# Side-chain replacements in a nanobody against a winged helix protein

## The target and its site

The target is a winged helix DNA-binding domain-containing protein from Corynebacterium, and the sequence used may represent just one domain of it.

Target sequence: MEERETQSSEAVSPVSLDRYLHTVPRTKICATLWAAKAIPDRNEMKFSKLQKLTCLSESSLSKQLNFLESVGYVRRFRDYGSSRSKDVVWVSLTEKGTLKYEEYVDALKQLLQSGCGSS

The binder is a nanobody (VHH) of 118 residues.

Starting sequence: QWQLVESGGGLVQAGGSLRLSCTASGFSSIPYVMGWYRQTAGNEREWVAFILLPLFILYADSVKGRFTISRDNAKNTVYLQMNSLKPEDTAVYYCAAVVSPSDQERHWGQGTPVTVSS

Numbering runs sequentially along each chain and follows no antibody scheme. The site on the target takes in helical residues from Val24 to Ala31 and from Tyr101 to Cys116, together with loop residues that include Pro14, Val15, Leu17 and His22. All structures and binding effects described here are computed, not measured. Each variant is built from and compared with the baseline, the best design up to that point. Replacements are always in the binder, whose three variable loops are called CDR1, CDR2 and CDR3.

## The binder's loops and the target's C-terminal helix

The first variant combines Tyr32 to Asn in CDR1 with Pro101 to His and Arg106 to Ser in CDR3. On this prediction, the set would make binding weaker. It gives up an aromatic ring and a positive charge, but neither it nor the starting design can be placed reliably on the target, so no contact explains the loss.

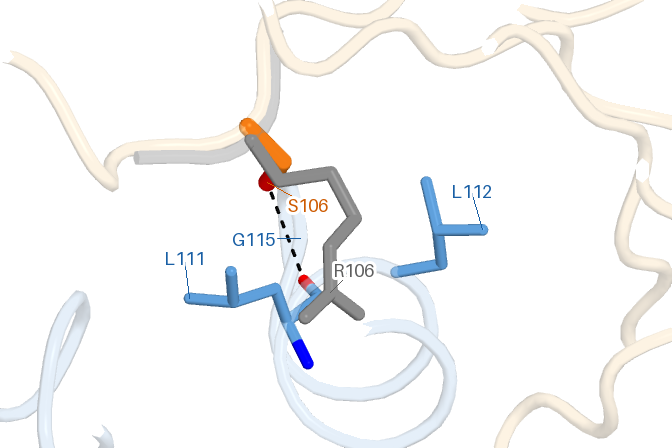
Arg106 to Ser, with the old side chain in gray, the new in orange and target residues Leu111, Leu112 and Gly115 in blue. Dashes in these pictures mark polar contacts in a single prediction; some don't hold up in repeat predictions, and the text doesn't count them.

Against the same baseline, Leu55 to Trp in CDR2 together with Arg106 to Tyr is computed to be worse. Large aromatic rings offer much surface for burial, yet these two leave the binder's position unresolved.

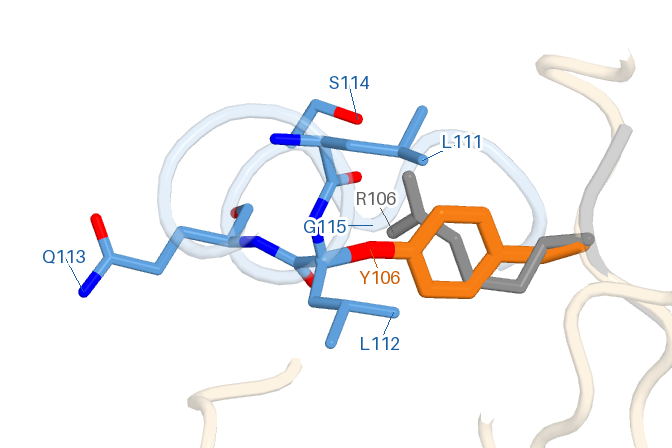
Arg106 to Tyr beside target residues Leu111 through Gly115, with the designs superimposed.

Leu55 to Ile and Phe56 to Leu in CDR2, joined by Arg106 to Leu, amount to a predicted loss for binding. All three new side chains are aliphatic. No dependable complex emerges to show which is responsible.

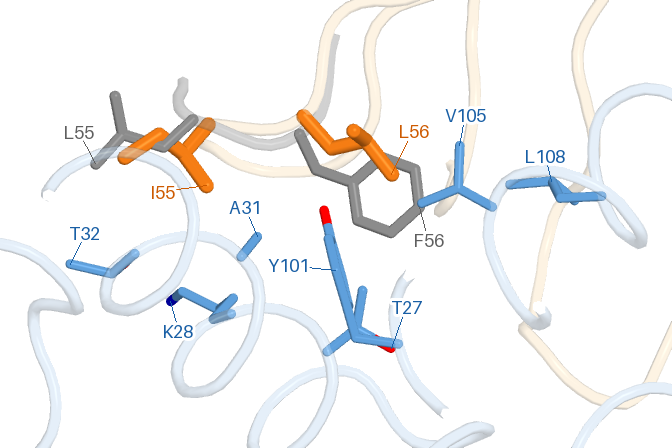
Phe56 to Leu and Leu55 to Ile, with target residues including Thr27, Lys28, Tyr101 and Leu108.

In the variant with Phe50 to Met and Leu58 to Asp in CDR2, plus Val98 to Tyr and Ser102 to His in CDR3, predicted recognition of the target is poorer. Size and charge change together, and the binding geometry is too uncertain to suggest a cause.

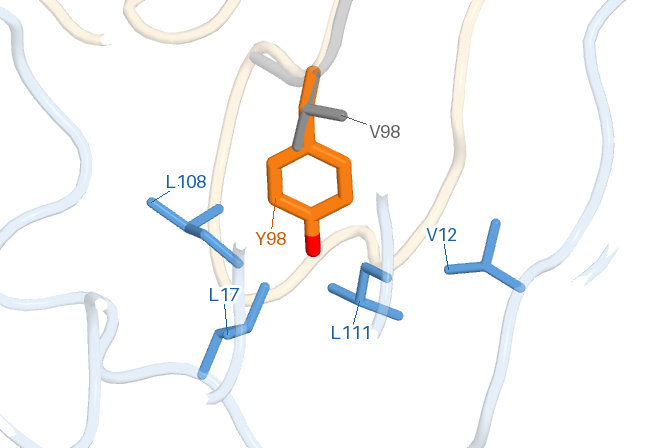
Val98 to Tyr with target Val12, Leu17, Leu108 and Leu111, with the designs superimposed.

Arg106 to Val alone would, as modelled, weaken binding. There are again no trustworthy contacts, but the single replacement shows that merely exchanging this charge for a nonpolar side chain is not enough.

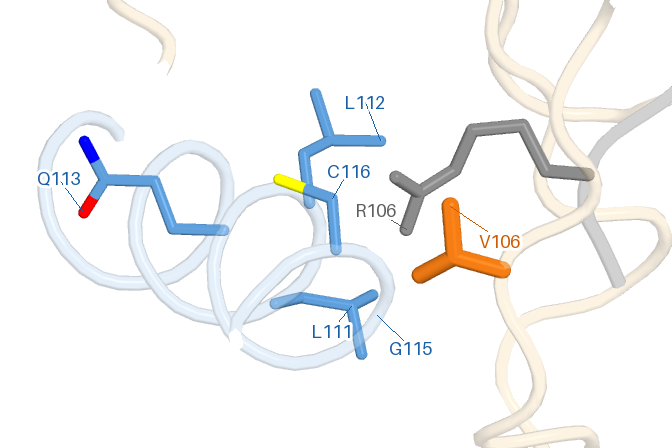
Arg106 to Val, with target residues including Leu111, Leu112 and Gly115.

Phe56 to Ile, Leu58 to Asp, Gln104 to Ile and Arg106 to Leu are together computed to be about equivalent to the baseline. This variant does adopt a well-defined position. In CDR2, Ile56 rests against target Ala31, Tyr101 and Val105, while Asp58 forms a salt bridge with target Lys109. In CDR3, Ile104 meets target Leu17 and Leu111, and Leu106 lies against target Leu112 and Gly115. These pairings are chemically sensible, yet they bring no predicted advantage, and the starting design remains the baseline.

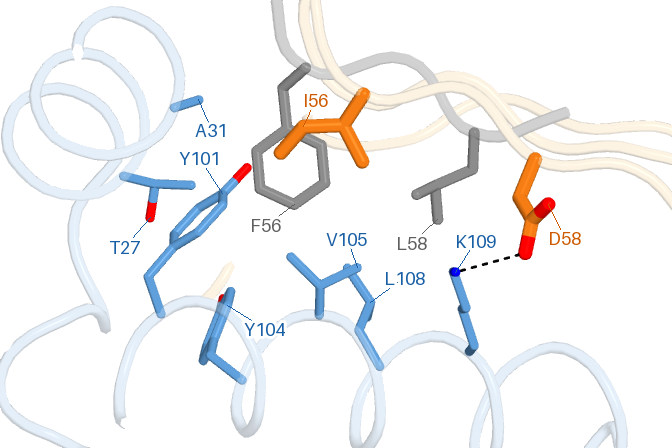
Phe56 to Ile and Leu58 to Asp, with target residues including Ala31, Tyr101, Val105 and Lys109.

Leu55 to Lys is a predicted loss for binding. It puts a flexible, positively charged side chain into a largely nonpolar stretch of CDR2, but the complex is too poorly defined to say what the lysine encounters.

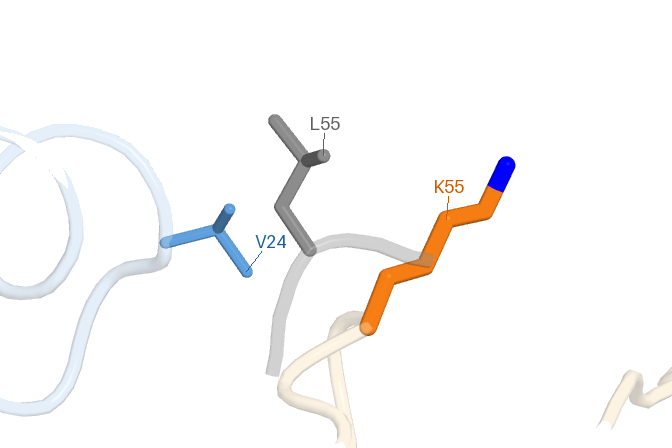
Leu55 to Lys and target Val24, with the designs superimposed.

In the Phe50 to Ile variant, modelled recognition is poorer. The position stays hydrophobic, so the size or shape of the ring may matter, either to the interface or to the nanobody's own fold. No reliable contacts are available to decide.

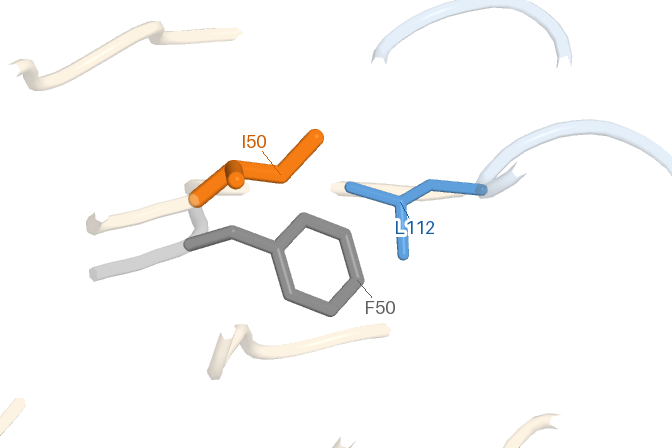
Phe50 to Ile and target Leu112.

The next variant carries Tyr32 to Phe, Pro54 to Ser, Phe56 to Leu and Arg106 to Phe. On this prediction it would bind more strongly, and it becomes the baseline. The binder now has a definite placement, with Phe32 against target Leu17 and Leu108, and Phe106 against target Leu111 and Gly115. In CDR2, Ser54 has no consistent partner and Leu56 only grazes target Tyr101 and Leu108. The two phenylalanines are plausible contributors, since their rings suit a leucine-rich surface, but this variant isolates none of the four replacements.

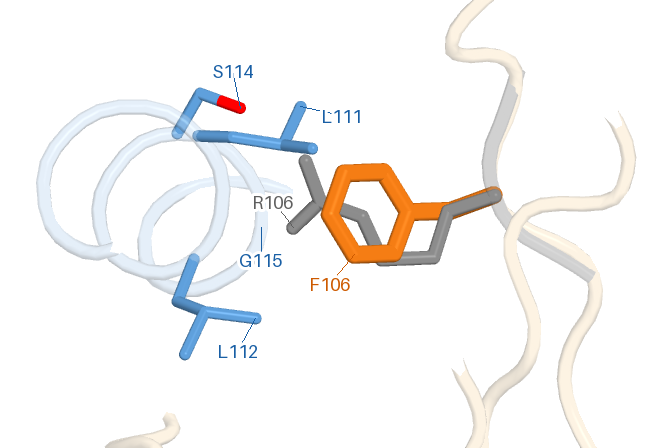
Arg106 to Phe with target Leu111, Leu112, Ser114 and Gly115, with the designs superimposed.

Relative to this new baseline, Phe106 to Gly is computed to be far worse. The ring that covered target Leu111 and Gly115 is gone, and the binder can no longer be located with confidence. A glycine in a helix, such as the target's Gly115, leaves a shallow hollow where a flat ring can approach the backbone. Losing that fit is a likely cause, although extra flexibility in CDR3 could also contribute.

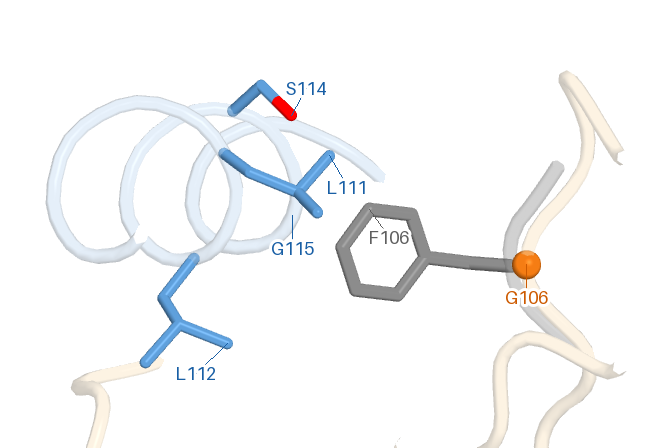
Phe106 to Gly with target Leu111, Leu112, Ser114 and Gly115, with the designs superimposed.

## The target surface from Leu17 to Ala31

Leu55 to Gly, Leu56 to Phe and Pro101 to Ile are, taken together, roughly neutral for predicted binding. Gly55 gives up the leucine's packing against target Val24 and Lys28. Phe56 settles against target Thr27 and Leu108, where Leu56 made only glancing contacts, and Ile101 keeps the proline's contact with target His22 while also reaching Leu17. Elsewhere, binder Phe32 loses target Leu108 and binder Leu53 loses target Val24. Gains and losses appear to cancel, and the baseline is unchanged.

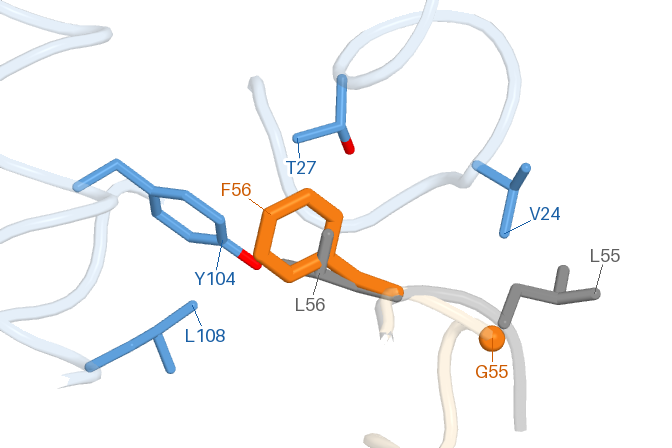
Leu56 to Phe and Leu55 to Gly with target Val24, Thr27, Tyr104 and Leu108, with the designs superimposed.

In the variant with Phe32 to Tyr, Asp103 to Ser and Phe106 to Met, predicted recognition is far poorer, and the complex loses its defined geometry. Asp103 in CDR3 had no regular target partner, so suspicion falls on the other two positions. Tyrosine adds a hydroxyl to a ring that lay against target Leu17 and Leu108, and methionine substitutes a flexible chain for the ring over target Leu111 and Gly115. Their effects cannot be separated.

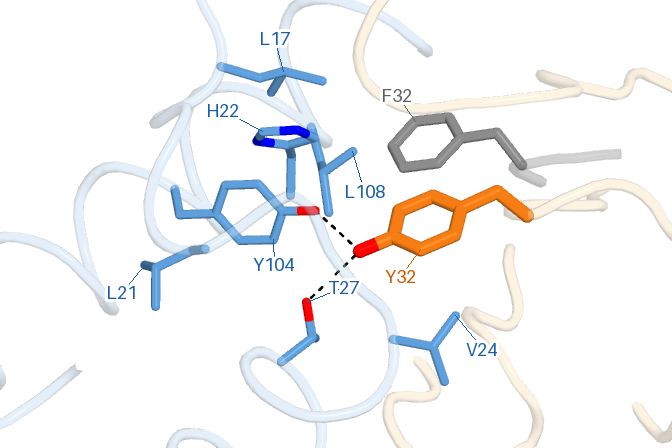
Phe32 to Tyr, with target residues including Leu17, Tyr104 and Leu108.

Leu53 to Asp in CDR2 would, by this calculation, strengthen binding, and it is carried forward. The contacts do not explain why: leucine packed against target Val24, whereas aspartate only brushes it and gains no salt bridge. A polar residue might favor a different conformation of this hydrophobic loop, but that is conjecture.

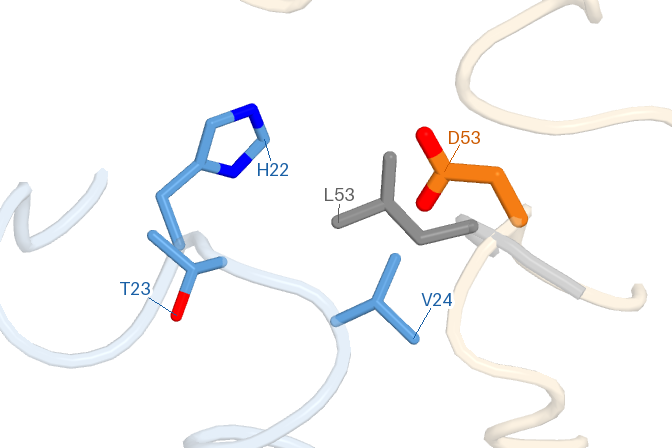
Leu53 to Asp with target His22, Thr23 and Val24.

Against the baseline containing Asp53, Leu55 to Gly with Pro101 to Ile is computed to be better, and both are kept. By now Leu55 has no persistent contact with the target, so glycine has little packing to forfeit. Ile101 again spans target His22 and Leu17, where proline met only His22. Binder framework residues Glu44 and Arg45 lose their contacts with target Gly117, including a backbone hydrogen bond from Arg45.

The added nonpolar contact at Leu17 may account for the gain, though glycine could also help the loop turn. The same pair made little difference alongside binder Leu53 and Phe56, which suggests that the neighboring residues matter.

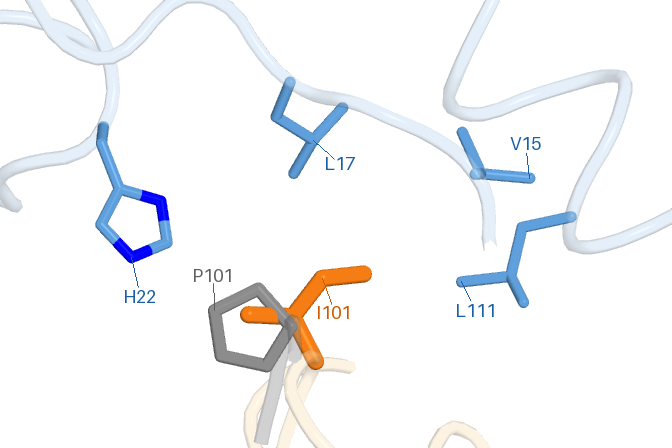
Pro101 to Ile with target Val15, Leu17, His22 and Leu111.

Ser54 to His combined with Gln104 to Ser is a large predicted loss for binding. In the current baseline Ser54 lies against target Val24 and Thr27, and histidine retains both partners. The visible damage is mainly in CDR3. Gln104 packed against target Pro14, Val15 and Leu111 and hydrogen-bonded to the backbone of Val15, and the shorter serine maintains none of this. Binder Phe32 also parts from target Leu17. Lost reach at position 104 is a reasonable explanation, but a cost from histidine cannot be excluded.

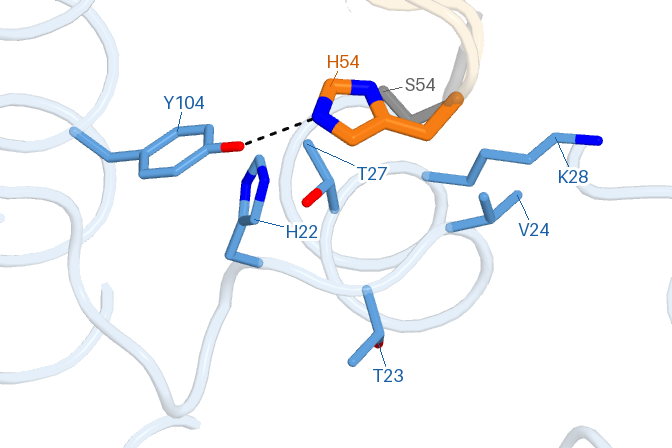
Ser54 to His, with target residues including His22, Val24 and Thr27.

In the Ser54 to Asp variant, modelled recognition is far poorer. Where serine fitted against target Val24 and Thr27, there is now no reliable arrangement of the two proteins. A carboxylate is costly to withdraw from water, and neither of those partners offers a compensating charge. Aspartate is thus favored at binder position 53 and strongly disfavored one residue later, perhaps because position 54 is more enclosed.

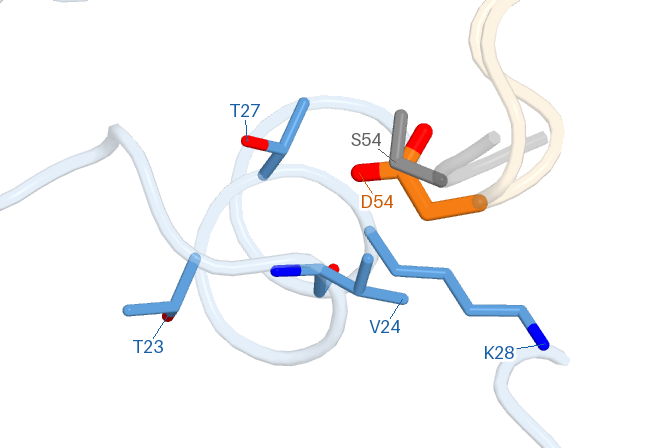
Ser54 to Asp with target Thr23, Val24, Thr27 and Lys28, with the designs superimposed.

Phe32 to Tyr, Ser54 to Trp and Ile101 to Val would together make predicted binding much weaker. Val101 preserves the contacts with target Leu17 and His22, and Trp54 extends beyond target Val24 and Thr27 to Lys28 and Ala31. However, the binder shifts. Tyr32 hydrogen-bonds to target Tyr104 in place of the phenylalanine's packing against Leu17 and Leu108, and binder Leu56 loses target Thr27. The bulky indole, the new hydroxyl or both may draw the binder out of a better fit.

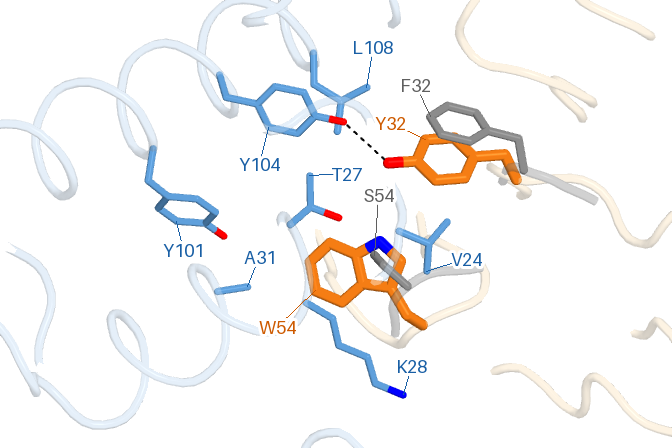
Ser54 to Trp and Phe32 to Tyr, with target residues including Val24, Thr27, Tyr104 and Leu108.

## The helical face at Leu108, Leu111 and Leu112

Compared with the baseline, Val33 to Leu in CDR1, Ile57 to Glu in CDR2 and Val98 to Ile in CDR3 are computed to be better, and all three are retained. Leu33 keeps the valine's light contact with target Leu111 and Leu112 and extends it to Leu108. Ile98 packs against target Leu111, whereas Val98 had no lasting partner. Position 57 makes no sustained contact before or after, and binder Trp108 loses its contact with target Gly115. One extra carbon at each of positions 33 and 98 may fill space over the target's leucines, although an indirect benefit from Glu57 remains possible.

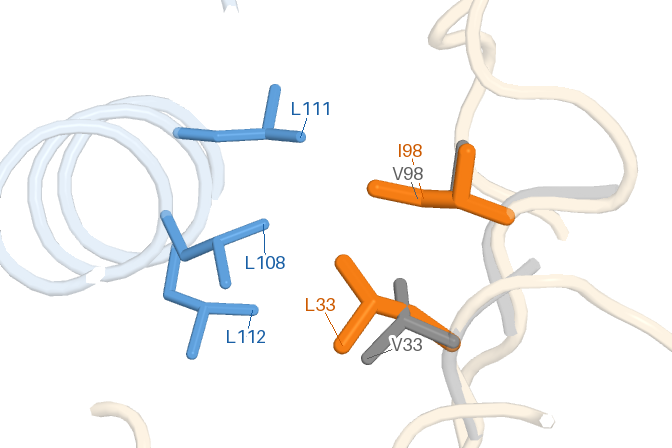
Val33 to Leu and Val98 to Ile with target Leu108, Leu111 and Leu112.

## The interface as a whole

This last variant is the best design overall, with a confidently modelled interface and predicted binding far better than that of the starting design. It carries Tyr32 to Phe, Val33 to Leu, Leu53 to Asp, Pro54 to Ser, Leu55 to Gly, Phe56 to Leu, Ile57 to Glu, Val98 to Ile, Pro101 to Ile and Arg106 to Phe.

Final sequence: QWQLVESGGGLVQAGGSLRLSCTASGFSSIPFLMGWYRQTAGNEREWVAFILDSGLELYADSVKGRFTISRDNAKNTVYLQMNSLKPEDTAVYYCAAIVSISDQEFHWGQGTPVTVSS

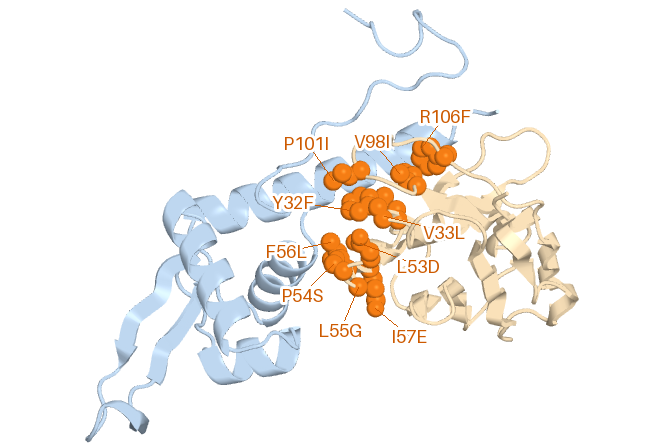
The whole final complex, with the target in pale blue, the binder in pale orange and side chains that differ from the start as orange spheres.

The predictions favor a binder that covers the target's leucine-rich helical face with nonpolar side chains. Binder Phe106, over target Leu111 and Gly115, has the most direct support. Binder Phe32 bridges target Leu17 and Leu108, while Leu52 and Leu58 meet target Leu108, Ile98 meets target Leu111, and Phe50 meets target Leu112. The nanobody framework also takes part: Trp47 lies against target Lys109 and Leu112, and Tyr37 and Arg45 hydrogen-bond to the target backbone at Leu112 and Gly115, respectively. Binder Lys64 sits near target Lys109, a possible repulsion that remains untested.

Toward the target's N-terminal loop, the favored residues are isoleucine at binder position 101, reaching Leu17 and His22, and glutamine at 104, long enough to bond to the Val15 backbone. Opposite target Val24 and Thr27, the predictions prefer a compact CDR2 with Asp53, Ser54, Gly55 and Leu56. They argue against removing the side chain at binder position 106 or placing aspartate at 54. With less certainty, because the evidence comes from combined replacements, they also disfavor tyrosine at 32, bulky rings at 54 and a short side chain at 104.